# Reading a POP5 minibinder, one mutant at a time

A lone phenylalanine stands out in the site considered here, among a mix of oily, polar and charged side chains. It belongs to the target, ribonuclease P/MRP protein subunit POP5 from Apocrita, whose intended partner is a 71-residue minibinder.

Target sequence: MVRFKNRYITFKITLGDKSNKPLQLKITTLHVAIQQKVQQLYGDFGVAAIKAGFTAKYCNIHTKIALVKTRHGPHKFLLKAIPLINDIAGRLVSIEILYVGATLKHCFLFIKKYQQQELERVWNTLKTERERKNMENALMTLTPVMKELG

Starting binder: MSNKEVYLKYAGRTADQFGLEDGAKEKFLKMLEDDGVTADEIKNFLRENGYDEEEQEIMAMMAMSFMKYFQ

This is the structural model for those sequences.
Amino acid sequence: MVRFKNRYITFKITLGDKSNKPLQLKITTLHVAIQQKVQQLYGDFGVAAIKAGFTAKYCNIHTKIALVKTRHGPHKFLLKAIPLINDIAGRLVSIEILYVGATLKHCFLFIKKYQQQELERVWNTLKTERERKNMENALMTLTPVMKELG
Amino acid sequence: MSNKEVYLKYAGRTADQFGLEDGAKEKFLKMLEDDGVTADEIKNFLRENGYDEEEQEIMAMMAMSFMKYFQ
């Protein structure tokens, strides 16, 4: 029996409006938004193609980095659809795909590297110990784990 | 805030990030209050809550790493 190959798509969501309300980002909201965009672009064919194996796996509301699983092949529909999503939960957004990996572990290794680069880039612009602590706390979820992942 | 409270806070964030909510999240965090909890016990709990093997590995590793980091 042939095992299905999977792809994991890692992406970042950026708010496009000036509201200071936090984006209410949940795994279910993300799943719906992606499926609706696939429906818009490819109709019932696209939705049927992704249906088996498409699941939202991870969503960090602080960093706005998210991750979805899909089967290899149908993942190509998601690569087109995801960057074209401009609305999540009634909010204006823009989405950038950051990484496509074959395993969940590889995606979290990428997220570790990405978040470490972001921390280094902005660290010297943070002016107080409180601001620096808050940034570390927002990114901390992965830091100790990522030292242990090879 | 005590070290125990800090790592339970980060374990709770991990639960949220992977969609473990409500009563299941409360049971997850209660299990982690026991300093003797093992990675296998965490994985078994996650399997019972519908997480696949990769998710079990990553989530358990995150929880165990926070406990080590804040000891």
């Amino acid at each position: 029996m042939v095992r299905f190959k999977n792809r994991y798509i890692t992406f970042k969501i950026t708010l496009g409006d000036k509201s200071n309300k936090p984006l209410q980002l949940k795994i279910t909201t993300l799943h719906v938004a992606i499926q609706q965009k696939v429906q818009q672009l490819y109709g019932d064919f696209g939705v049927a193609a992704i249906k088996a194996g498409f699941t939202a796996k991870y969503c960090n509301i602080h960093t706005k980095i998210a991750l979805v699983k899909t089967r290899h092949g149908p993942h190509k529909f998601l690569l087109k659809a995801i960057p074209l999503i401009n609305d999540i939960a009634g909010r204006l957004v823009s989405i950038e795909i950051l990484y496509v990996g074959a395993t969940l572990k590889h995606c979290f290794l990428f997220i570790k590297k990405y978040q470490q680069q972001e921390l280094e880039r902005v660290w010297n612009t943070l002016k107080t110990e409180r601001e620096r602590k808050n940034m570390e706390n927002a990114l901390m979820t992965l830091t100790p784990v990522m030292k242990e992942l090879g | 805030m005590s070290n125990k409270e800090v790592y339970l806070k980060y374990a709770g964030r991990t639960a949220d990030q992977f969609g473990l909510e409500d009563g299941a999240k409360e049971k997850f965090l209660k299990m982690l209050e026991d300093d003797g909890v093992t990675a296998d016990e965490i994985k078994n709990f996650l399997r019972e809550n519908g997480y696949d093997e990769e998710e079990q590995e990553i989530m358990a590793m995150m929880a165990m790493s926070f406990m080590k980091y804040f000891q």

All structures and binding effects here are computed, so experiments might tell another story. Each mutant is made from, and compared with, the best design so far, called the incumbent.

## 1. E55L

Q: The starting binder has no reliable placement on the target. What happens when its E55, on helix 4, becomes leucine?

A: The change is predicted to be harmless but no help, and the start remains the incumbent. The placement is still uncertain, leaving no contacts to interpret.

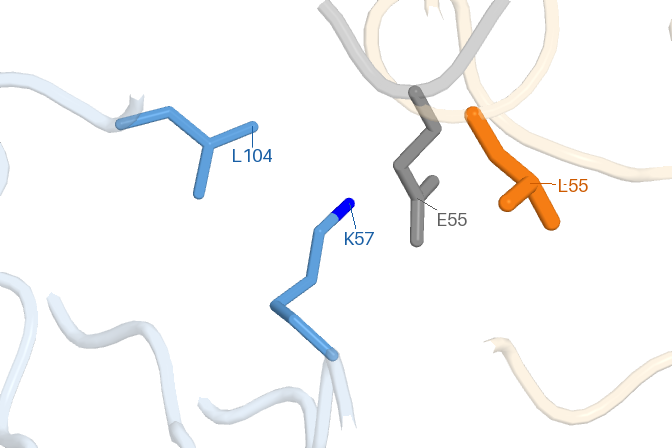
E55L near target K57 and L104, with the old side chain gray, the new one orange and target residues blue. The close-ups each come from a single predicted structure, whose polar contacts are dashed; only those that persist from model to model count as bonds in the text.

## 2. K68E

Q: Binder K68, also on helix 4, has no dependable partner to point to. What does reversing its charge do?

A: It is predicted to diminish binding and is dropped. Neither design docks convincingly, so the cause is unclear.

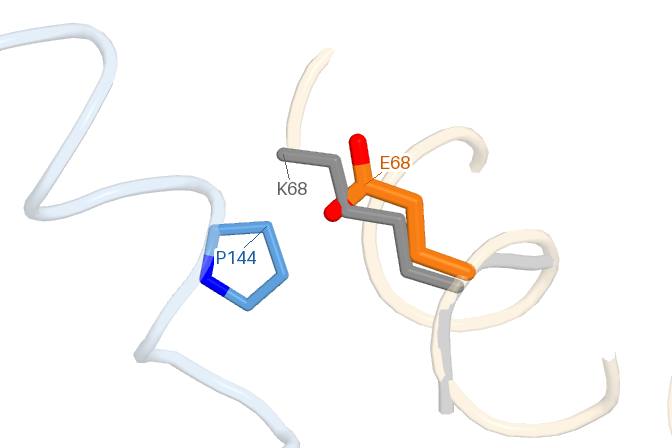
K68E near target P144, with the old binder laid onto the new pose.

## 3. F66L

Q: The contacts of binder F66, on helix 4, are likewise unknown. How does leucine compare?

A: This is a predicted gain, and F66L is carried forward. The binder now settles into a defined position, with L66 against target P144. Leucine may suit that nonpolar proline ring, though this does not explain why phenylalanine fares worse here.

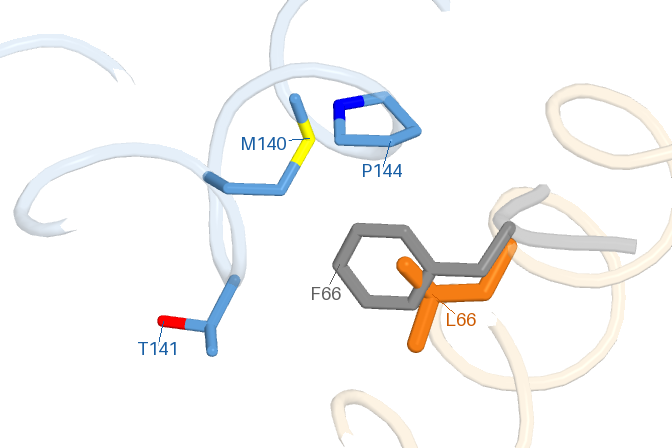
F66L beside target M140, T141 and P144.

## 4. I58F+K68M

Q: On helix 4, binder I58 rests against target L104 and F108, while binder K68 forms a salt bridge with target E148. What if the first gains a ring and the second loses its charge?

A: The mutant is a far poorer predicted binder and is discarded. Its placement becomes uncertain. Crowding at 58 or the missing charge at 68 could be responsible, but the pair cannot separate them.

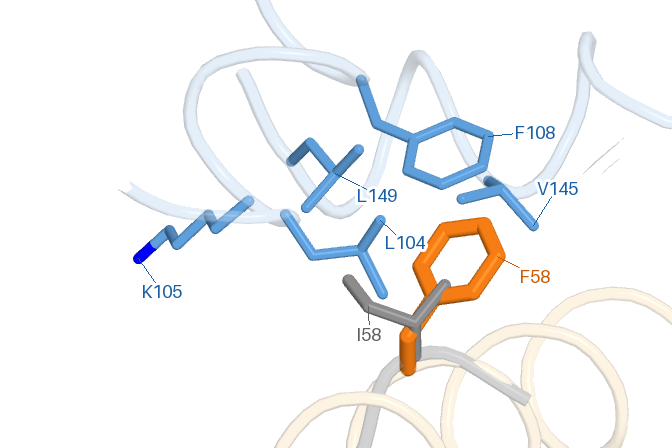
I58F laid onto the earlier pose, near target L104, K105 and F108.

## 5. E54H

Q: Binder E54, on helix 4, hydrogen-bonds to target Y8 and the backbone of target L104, and also leans on that leucine. Can histidine stand in?

A: The predicted loss is large, so E54 stays. No trustworthy docking remains, perhaps because histidine cannot match the charge and geometry with which a carboxylate accepts those bonds.

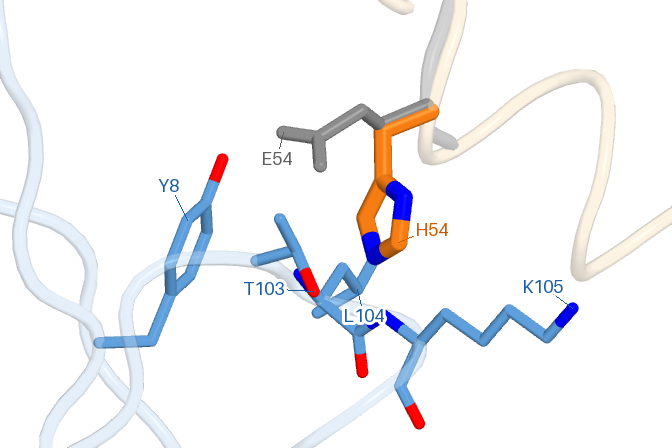
E54H laid onto the earlier pose, near target Y8 and L104.

## 6. F18D+M62W

Q: Binder F18, on helix 1, touches target Y58 and F108, while binder M62, on helix 4, touches target F108 and V145. How do aspartate and tryptophan fare there?

A: Together they are predicted to be very harmful, and neither is kept. The binder loses its defined position. A charge in this oily patch, excess bulk, or both may be to blame.

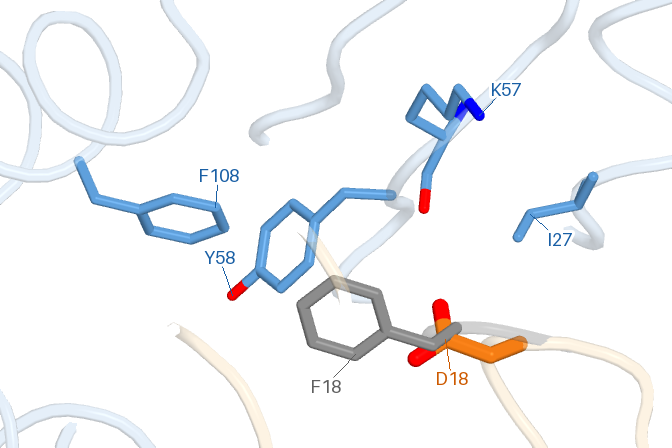
F18D laid onto the earlier pose, near target Y58 and F108.

## 7. Y10S

Q: Binder Y10, on helix 1, hydrogen-bonds to target N137 and lies against target M140. What follows from shrinking it to serine?

A: The mutant is less likely to bind, by the model, and is set aside. Its docking is uncertain. Serine keeps a hydroxyl but probably lacks the reach and packing surface of tyrosine.

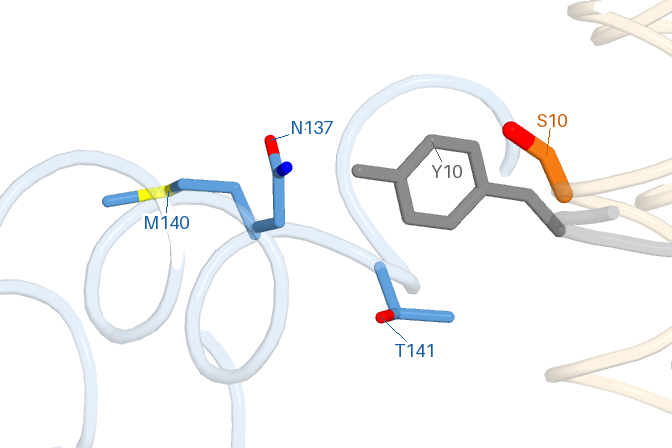
Y10S near target N137, M140 and T141.

## 8. R13M

Q: Binder R13, on helix 1, lies along target H62 and T141. What does uncharged methionine do in its place?

A: It is predicted to boost binding and joins the incumbent. M13 keeps the contact with target T141, and binder Y10 now nestles against target N137. Arginine has no salt bridge here, so a flexible nonpolar chain may supply packing without the cost of partly burying a charge.

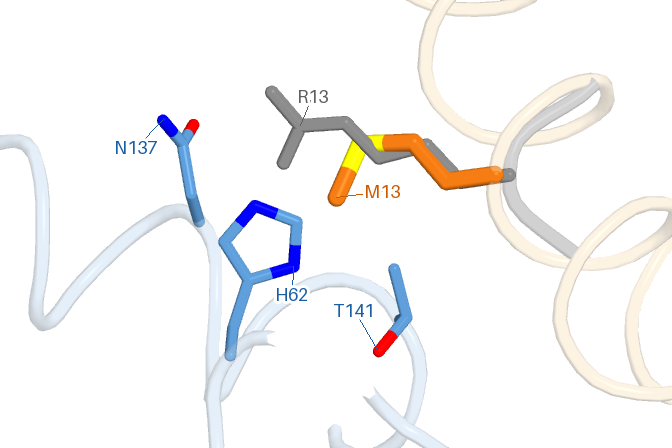
R13M beside target H62, N137 and T141.

## 9. Q17N+Y69F

Q: Binder Q17, on helix 1, touches target Y58, C59 and N60, with a backbone-to-backbone hydrogen bond to C59 and another bond to target T141. Binder Y69, on helix 4, meets target M140 and P144. What comes of trimming both?

A: The pair is predicted to be helpful, and both changes are kept. N17 retains the backbone bond and the packing with target Y58 and N60, but gives up T141. F69 holds only target M140. The reduced contacts do not explain the gain, and neither change can be credited alone.

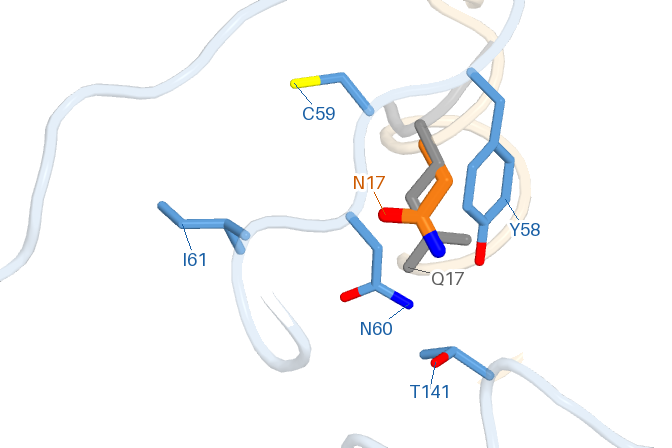
Q17N beside target Y58, C59, N60 and T141.

## 10. F18V+F69L

Q: Binder F18 meets target Y58 and F108, and binder F69 meets target M140. Can smaller aliphatic side chains replace both rings?

A: Predicted binding falls sharply, and the incumbent stands. The mutant has no reliable placement. Oiliness alone seems insufficient at one or both positions.

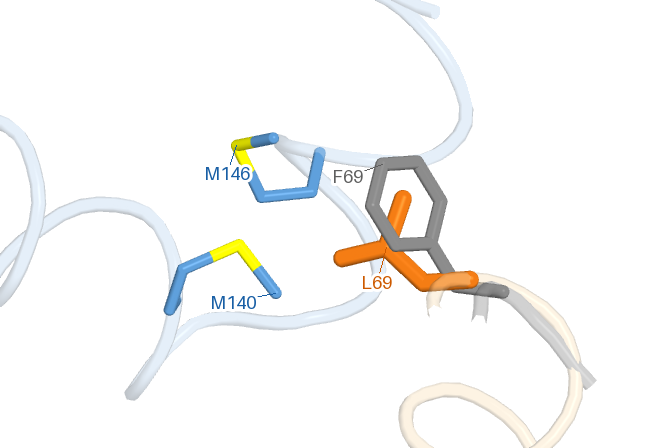
F69L laid onto the earlier pose, near target M140 and M146.

## 11. A63I

Q: Binder A63, on helix 4, has no consistent contact with the target. Does a bulkier isoleucine matter?

A: It gives a better predicted binder, which becomes the incumbent. I63 also lacks a steady partner, and binder Y10 loses its hydrogen bond to target N137. The benefit might come from packing within the binder, as the interface offers no explanation.

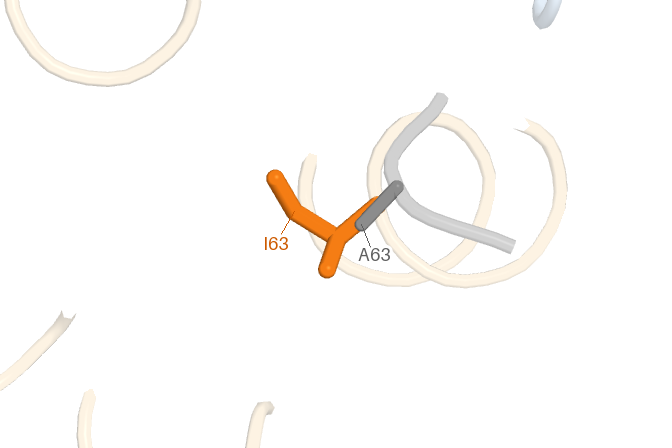
A63I, with no target residue close enough to be drawn.

## 12. E54V

Q: Binder E54 still bonds to target Y8 and the L104 backbone while resting on that leucine. How does nonpolar valine do?

A: The result is a predicted loss, and valine is not kept. V54 touches target L104, but the hydrogen bonds vanish, which is the likely cause. Binder D52 also loses its salt bridge to target K69, and binder I58 and L66 part from target K105 and P144, respectively.

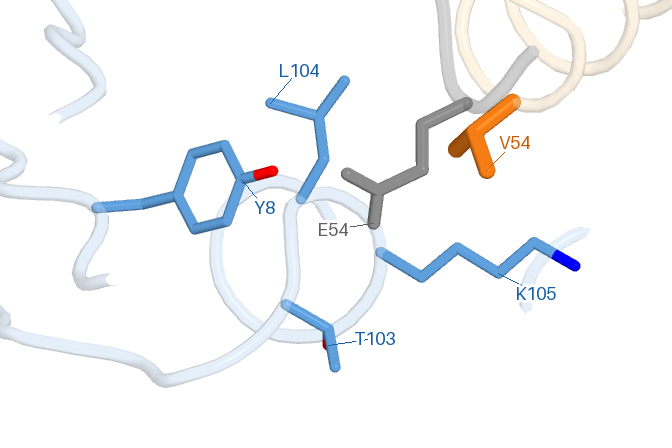
E54V beside target Y8, L104 and K105.

## 13. V6R

Q: Binder V6, on helix 1, makes no lasting target contact. What is the effect of arginine there?

A: The mutant is more likely to bind, by the model, and V6R is carried forward. R6 finds no steady partner either. An effect on helix stability or overall charge is possible, but the contacts cannot say.

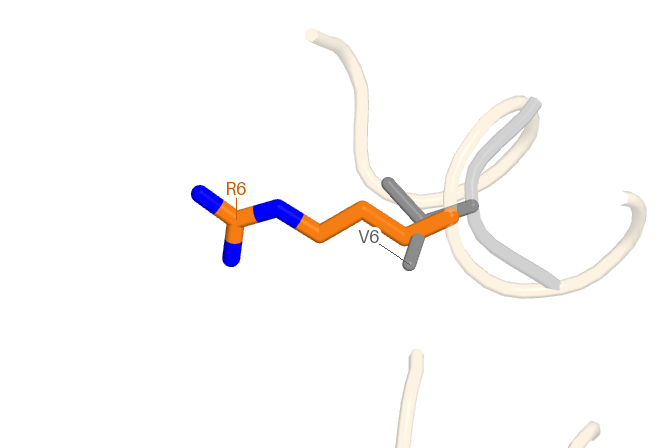
V6R, with no target residue near enough to appear.

## 14. F18Y+E54S

Q: Binder F18 sits against target Y58 and F108, while binder E54 both touches and hydrogen-bonds to target Y8 and L104. What if each takes a hydroxyl-bearing side chain?

A: The pair is predicted to diminish binding greatly and is rejected. Y18 keeps both aromatic partners, but S54 only grazes target L104. Binder E55 picks up that leucine, and binder D52 loses a salt bridge to target K57. The missing bonds at 54 are a plausible cause, though tyrosine may contribute.

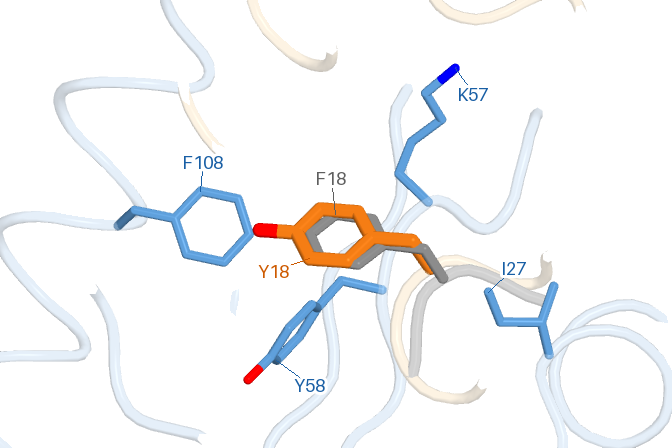
F18Y beside target Y58 and F108.

## 15. L66F

Q: Binder L66 rests on target P144. What happens if the starting phenylalanine returns?

A: The reversal is predicted to be harmless, and with no clear gain L66 stays. F66 reaches target M140, T141 and P144. Binder M61 and M62 gain target P144, with M62 leaving target V145, and binder Y10 switches its hydrogen bond from target E136 to N137. Leucine's earlier advantage apparently depends on the rest of the sequence.

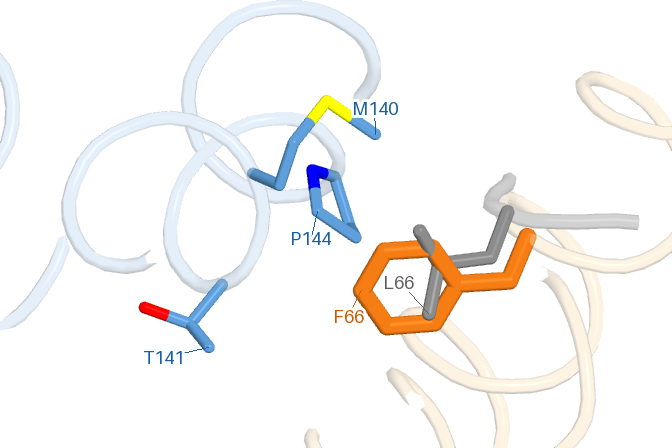
L66F beside target M140, T141 and P144.

## 16. T14Q+N17L

Q: On helix 1, binder T14 just brushes target T141, while binder N17 touches target Y58 and N60 and bonds to the C59 backbone. How do glutamine and leucine fit?

A: They bring a large predicted loss and are left behind. The docking becomes unreliable. Leucine could still make a backbone bond in principle, so one or both side chains may be disturbing the approach to the target strand.

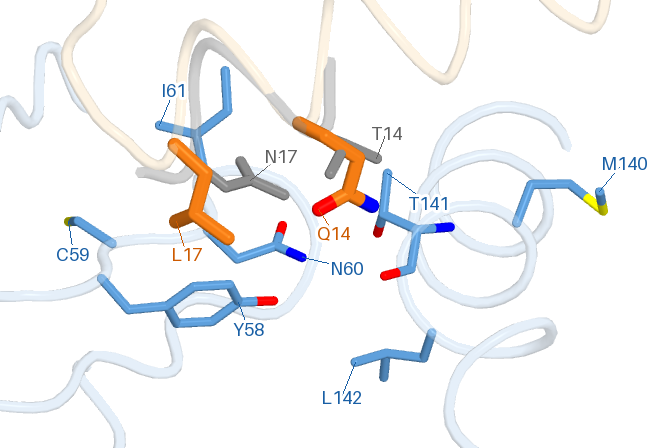
T14Q+N17L laid onto the earlier pose, near target Y58, C59, N60 and T141.

## 17. F69R

Q: Binder F69 lies against target M140. What does a long, charged arginine do here?

A: It is predicted to be very harmful, so F69 remains. The binder adopts a different pose, with R69 only skimming target E120 and N124. The methionine surface probably suits a nonpolar ring better than a charge.

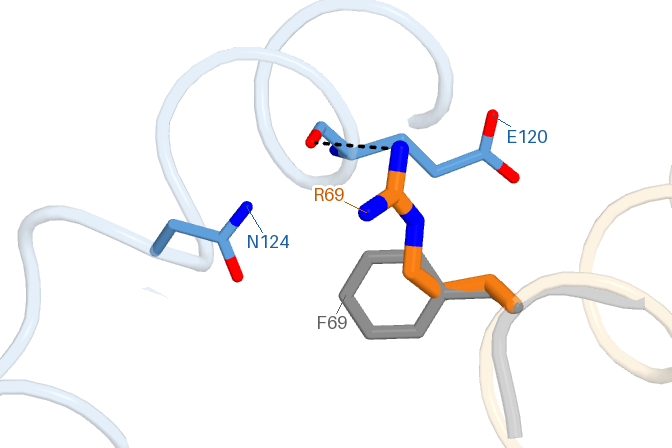
F69R near target E120 and N124, with the old binder laid onto the new pose.

## 18. D52H

Q: Binder D52, in a loop, forms salt bridges with target K57 and K69. How does histidine compare?

A: It makes a poorer predicted binder and is not adopted. H52 has just a glancing contact with target K57. A mostly neutral ring presumably cannot replace a negative charge beside these lysines.

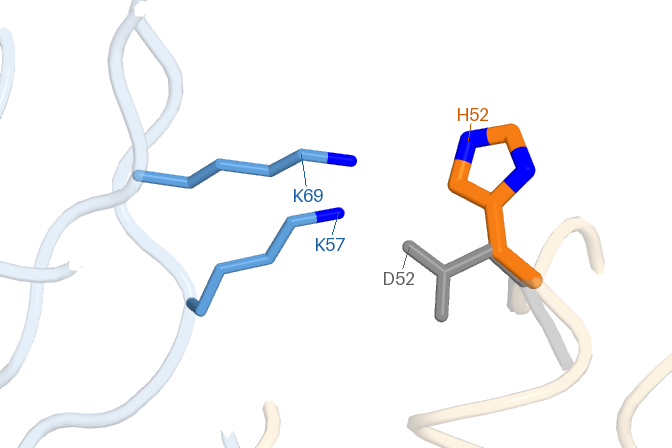
D52H beside target K57 and K69.

## 19. F18H

Q: Binder F18 packs with target Y58 and F108. Can the ring of histidine do the same job?

A: The mutant is far less likely to bind, by the model, and the incumbent holds. H18 keeps both partners, but binder M13 and L66 lose contact with target H62 and P144, respectively. A smaller, polar ring may touch the same residues while gaining much less from burial.

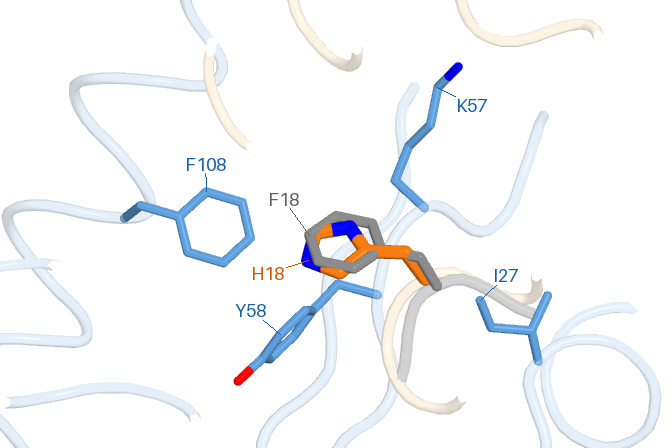
F18H beside target I27, Y58 and F108.

## What POP5 wants from a binder

The best design carries V6R+R13M+Q17N+A63I+F66L+Y69F. It is a far better predicted binder than the start, with a confidently modelled interface.

Final binder: MSNKERYLKYAGMTADNFGLEDGAKEKFLKMLEDDGVTADEIKNFLRENGYDEEEQEIMAMMIMSLMKFFQ

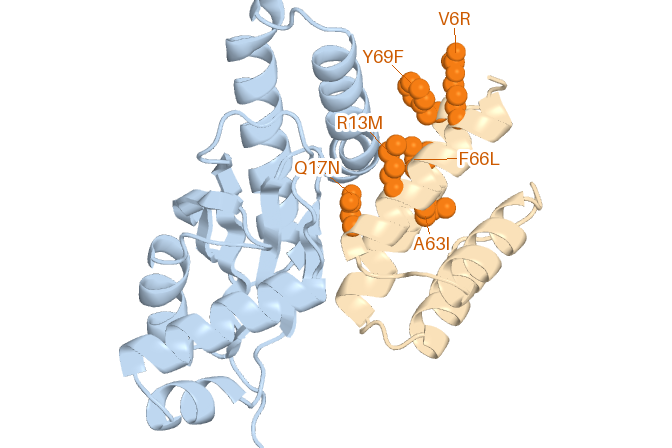
The final complex, with the target pale blue, the binder pale orange and side chains that differ from the start as orange spheres.

The predictions favor a nonpolar center around target F108, formed by binder F18, I58 and M62. The evidence is clearest for phenylalanine at 18, which also meets target Y58, since 58 and 62 are changed only in pairs. A second patch, around target M140 and P144, favors binder Y10, a nonpolar ring at 69, and either leucine or phenylalanine at 66 in the final sequence.

Among polar contacts, the model prefers two binder acids: E54 to hydrogen-bond with target Y8 and the L104 backbone, and D52 to pair with target K57 and K69. On helix 1, methionine is favored over arginine at 13, and binder N17 lies backbone to backbone with target C59. Binder R6 and I63 are predicted to help without steady target contacts.

The changes to avoid, by these predictions, are removing either acid, shrinking binder Y10 to serine, and putting polar or charged side chains in place of binder F18 or F69.